# Fitting a minibinder to an RNA-binding domain

A tyrosine sits on the edge of a small β-sheet, offering a partner both an aromatic ring and a stretch of backbone to pair with. It belongs to our target, the double-stranded RNA-binding (DRBM) domain of Ribonuclease 3 from Saccharomyces cerevisiae.

Target sequence: NAKRQLYSLIGYASLRLHYVTVKKPTAVDPNSIVECRVGDGTVLGTGVGRNIKIAGIRAAENALRDKKM

Starting minibinder, 81 residues: SNVTVKVERDGDDITVTITDENGNEIIIDLEKDEDGNVVVVGVFRDEASGVSLAYQKQLILKAAASVDDPQIAAALRKLAQ

In silico complex, binder last:
Amino acid sequence: NAKRQLYSLIGYASLRLHYVTVKKPTAVDPNSIVECRVGDGTVLGTGVGRNIKIAGIRAAENALRDKKM
Amino acid sequence: SNVTVKVERDGDDITVTITDENGNEIIIDLEKDEDGNVVVVGVFRDEASGVSLAYQKQLILKAAASVDDPQIAAALRKLAQ
Repeated sequence: NAKRQLYSLIGYASLRLHYVTVKKPTAVDPNSIVECRVGDGTVLGTGVGRNIKIAGIRAAENALRDKKM
Repeated sequence: SNVTVKVERDGDDITVTITDENGNEIIIDLEKDEDGNVVVVGVFRDEASGVSLAYQKQLILKAAASVDDPQIAAALRKLAQ
């Protein structure tokens, strides 16, 4: 579980690791886009999915692969 | 500010949705792990809301005070530390 792996590396306290929905579904484009961010708002990864949970998982997967950790 | 708190369960997955009077929304994903502990696995906000980190912590603490499940309440308080 990429989200759990990312939280184990960064920690939960003080909302250090958090997810930001940057695009909500619309009639024209039903996808959500979510960024996983750390601390000061630095973006670790971005994910696209049919809902924020899927997009969030993909954002975490991409953060782990892109070595922004 | 008053908050509305919705708790949804789907097996071991728990979703807490916190909404303030202005419609600002925080969505918190929690999971029950193999040992039965409730842990946070995601915190989501809408970029357009523009709420500060400190304000988000306040909303989460208010939600923790209103939630009936003590494991969920404890996880929310830990998140807002």

Every structure and binding outcome here is a computational estimate, and none has been measured.

The binder's fourth strand runs alongside target Y19 and T21. Its second and third strands face the target's positively charged K3, R4 and K53, while its helix lies against target S14 and L15. Each trial edits the best design so far, the incumbent, and is judged against it.

## The fourth strand and its surroundings

Trial 1 combines V43Q and D46Q, and the predicted verdict is greatly reduced binding. Binder Q43 makes new hydrogen bonds to the target backbone at S14, L15 and L17, but neutral Q46 gives up the aspartate's salt bridge with target K24. Either the lost charge pair or the cost of burying a polar glutamine could be responsible.

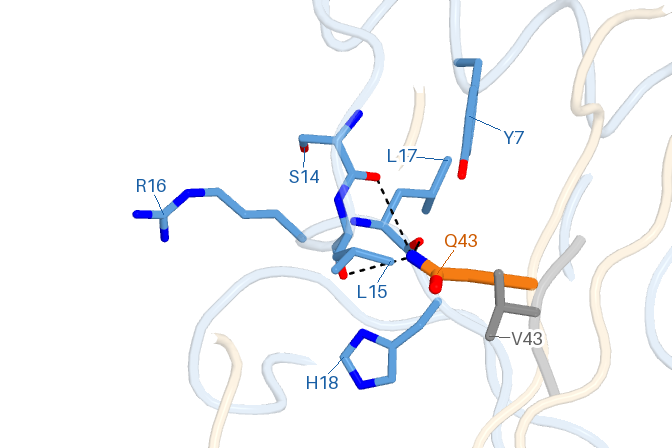
V43Q near target S14, L15 and L17, with the old side chain in gray, the new one in orange and target residues in blue. Throughout, dashed lines are the polar contacts of just the one model drawn; the description keeps to bonds found in a majority of the models.

Trial 2 pairs D33Q, on the third strand, with V41F, on the fourth. According to the prediction, this variant binds worse than the incumbent. Binder Q33 gains a hydrogen bond to target R4, and F41 reaches target K3 as well as R4. However, binder T15, I27 and D29 each lose a contact with target I52 or K53, which may outweigh those gains.

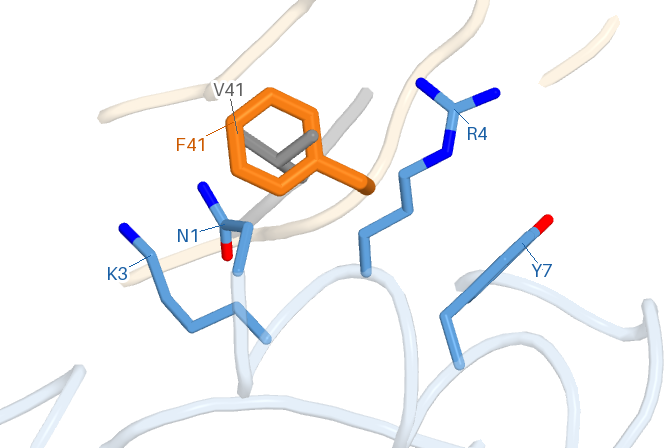
V41F beside target N1, K3, R4 and Y7.

Trial 3, V41I alone, is likely detrimental to binding. Isoleucine also reaches target K3, while binder I27 leaves target I52 and binder E31 loses its hydrogen bond to target N1. Both larger residues may nudge the binder out of place, although only this trial isolates position 41.

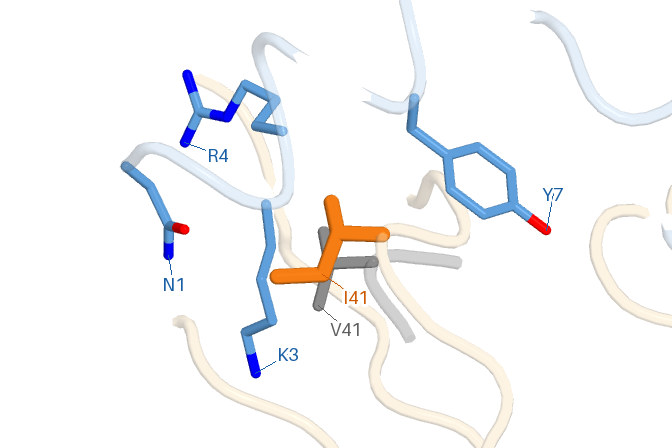
V41I beside target N1, K3, R4 and Y7.

Trial 4 is R45P, which our model suggests severely hinders recognition of the target. Binder R45 makes backbone hydrogen bonds with target Y19 and T21, whereas the proline variant cannot be placed reliably at all. Proline has no backbone NH to donate, so it probably breaks the pairing between the strands.

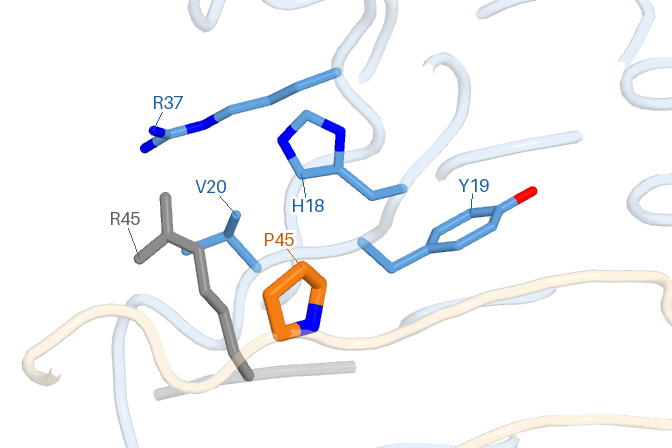
R45P with target H18, Y19, V20 and R37.

## Around the target's helical lysines

In trial 5, the computed verdict on T15A is much weaker binding. This second-strand threonine forms a hydrogen bond to target K53, while alanine makes no lasting contact. Binder D29 also loses its salt bridge with K53, suggesting that the small hydroxyl helps position the lysine. The starting design remains the incumbent.

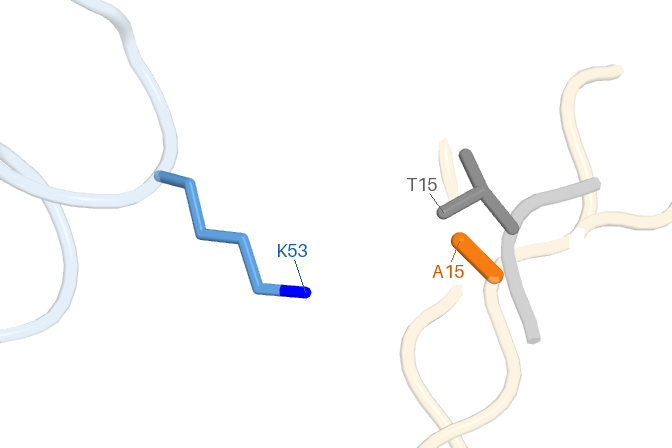
T15A next to target K53.

Trial 6 makes F44Y on the fourth strand, and the variant is predicted to bind better. The phenylalanine nestles among target Y19, V34, I52 and G56. Tyrosine keeps the first three contacts and adds a hydrogen bond to target K3, apparently suiting a hydrophobic patch with a polar rim. F44Y is carried forward.

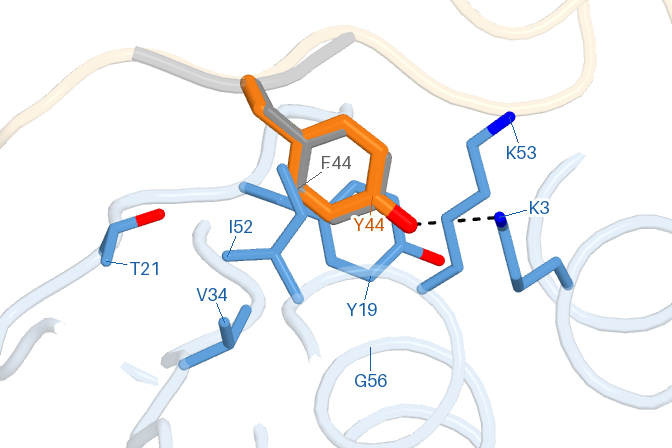
F44Y among target K3, Y19, V34, I52 and G56.

## The binder's tail and sheet

Trial 7, A80W, is likely about neutral for binding. Neither residue holds a steady contact with the target from this spot in the binder's tail, and contacts elsewhere are both gained and lost. The incumbent stays.

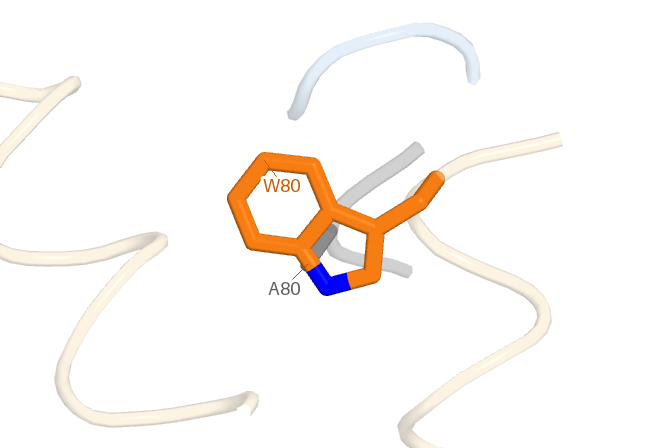
A80W, with no target residue close enough to draw.

Trial 8 is V43P, and our model suggests that it hinders recognition. This fourth-strand proline keeps a backbone hydrogen bond with target Y19, presumably through its carbonyl, and adds packing against target Y12 and H18. Yet binder V41 and D46 lose their packing against target R4 and K24, respectively, so the ring may distort the strand on either side.

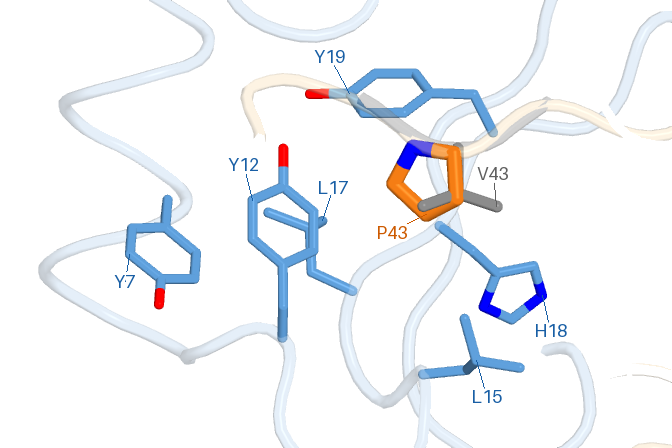
V43P with target Y12, L15, H18 and Y19.

For trial 9, E31R, the predicted verdict is reduced binding. The third-strand glutamate forms a salt bridge with target R4, while arginine finds no stable partner. Binder D29 also loses its bridge to target K3. Charge repulsion on this basic surface is a plausible cause.

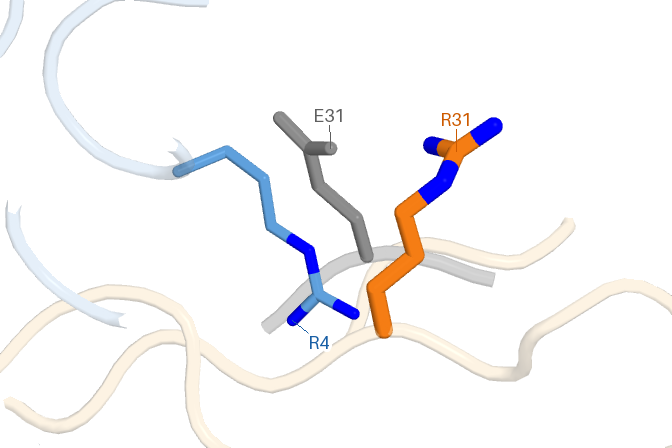
E31R beside target R4.

## The target's edge strand and the loop before it

Trial 10 brings together G42A, R45V, Q56M and A80W, and the variant is predicted to bind slightly better. On the fourth strand, A42 rests a methyl group against target Y19, which glycine only grazed. Binder V45 stops packing against target V20, but keeps both backbone pairings and removes a positive charge near target R37.

In the binder's helix, M56 settles against target L15, which glutamine hardly reached, and in the tail W80 brushes target S14. No single edit can claim the gain, and all four join the incumbent.

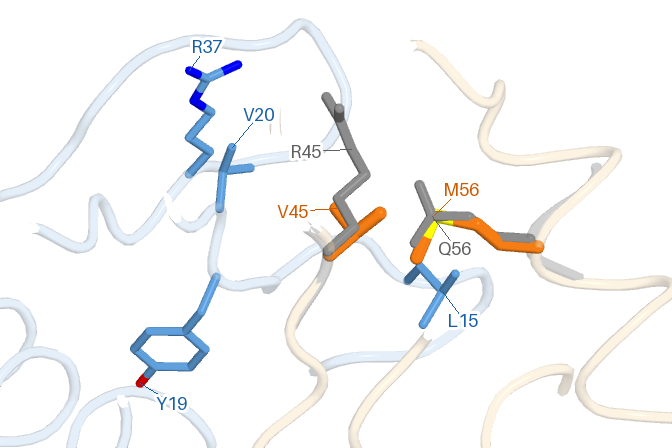
R45V and Q56M with target L15, Y19, V20 and R37.

Trial 11, G50D, is likely to be slightly beneficial for binding. Neither residue at this loop position contacts the target consistently. Elsewhere, binder L53 and W80 gain packing against target R16, and W80 forms a hydrogen bond to the backbone of target L17, while binder V43, M56 and I60 leave target L15. The contacts do not explain how the aspartate produces this shift. G50D is kept.

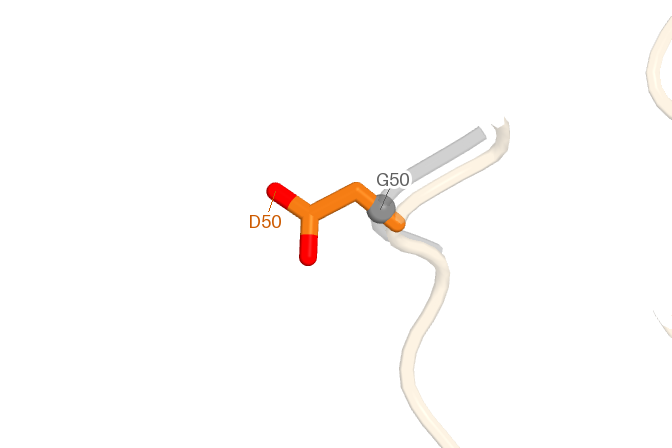
G50D, with no target residue near enough to show.

Trial 12 is E47I, in the loop after the fourth strand, and modelling suggests that it hinders recognition. Isoleucine preserves the packing against target V20 and V22 and the backbone bond with target T21, but cannot replace the salt bridge to target R37. Its added packing against T21 seems a poor trade for that charge pair, and E47 stays.

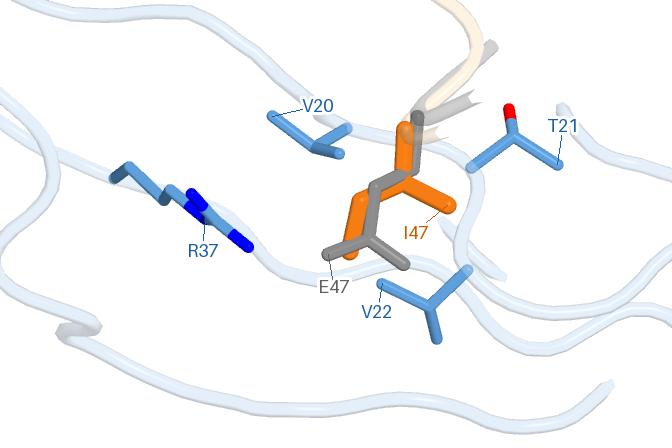
E47I with target V20, T21, V22 and R37.

## From target Y7 across to K53

In trial 13, the computed verdict on V40P is improved binding. Valine, early in the fourth strand, only skims target Y7, whereas proline sits against it. Binder W80 also gains a backbone hydrogen bond to Y7, and binder V41 reaches target K3. Proline often packs well with aromatic rings and may also steady the backbone here. This variant becomes the incumbent.

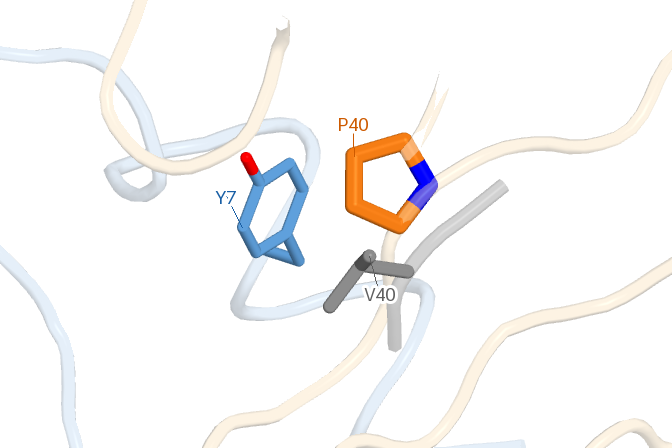
V40P beside target Y7.

Trial 14 combines P40V, V43W, Y44N and W80Q, and the variant is predicted to bind far worse. No dependable arrangement of the complex emerges, so its contacts are unknown. The edits undo the proline, put a bulky residue in the paired strand, and remove the rings that lay against target Y19, I52 and R16. The blame cannot be divided among them, and none is kept.

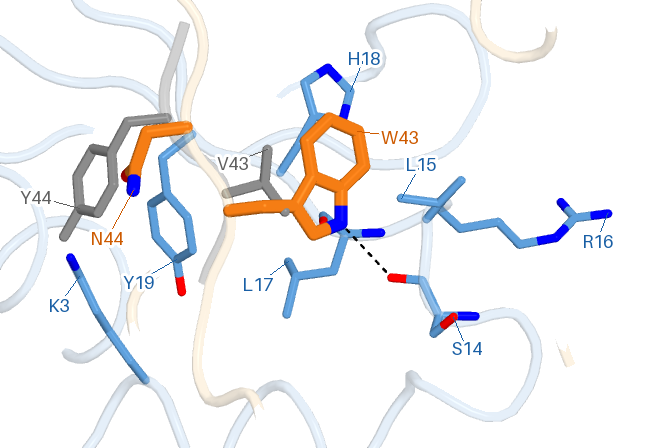
V43W and Y44N with target K3, L15, H18 and Y19.

Trial 15 pairs D29E with I60A, a combination that is likely beneficial for binding. On the third strand, E29 keeps the salt bridge to target K3 and the packing against target K53, but loses the bridge to K53. Helix position 60 has no steady target contact before or after. Binder T15, V43 and W80 gain packing against target K53, H18 and G11, respectively. The interface may settle more snugly, but neither edit is isolated. Both are kept.

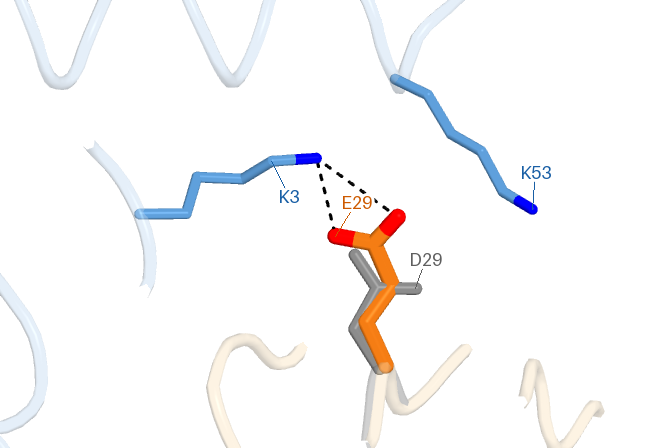
D29E with target K3 and K53.

## The whole interface

The design from trial 15 is the best overall and is predicted to bind far better than the start. It carries D29E, V40P, G42A, F44Y, R45V, G50D, Q56M, I60A and A80W.

Final sequence: SNVTVKVERDGDDITVTITDENGNEIIIELEKDEDGNVVPVAVYVDEASDVSLAYMKQLALKAAASVDDPQIAAALRKLWQ

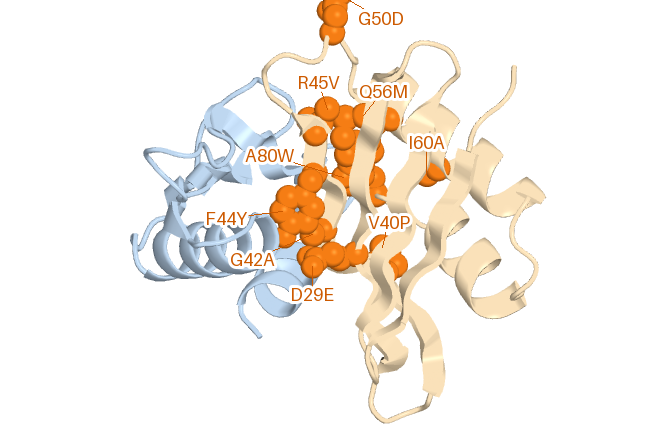
The final complex, with the target in pale blue, the binder in pale orange and side chains that differ from the start as orange spheres.

The predictions favor a binder strand whose backbone pairs with target Y19 and T21 through positions 43, 45 and 47. Along it, they prefer proline at 40 against target Y7, a compact valine at 41, and tyrosine at 44 to combine aromatic packing with a hydrogen bond to target K3. Binder A42, V45 and W80 also sit in the interface, though their support comes only from a combined trial.

Around that core, they favor polar partners for the target's positive charges: a hydroxyl at binder position 15 for K53, and acids at 29, 31, 46 and 47 for K3, R4, K24 and R37, respectively. They disfavor removing those partners, enlarging position 41, or placing proline at 43 or 45, where the strands pair.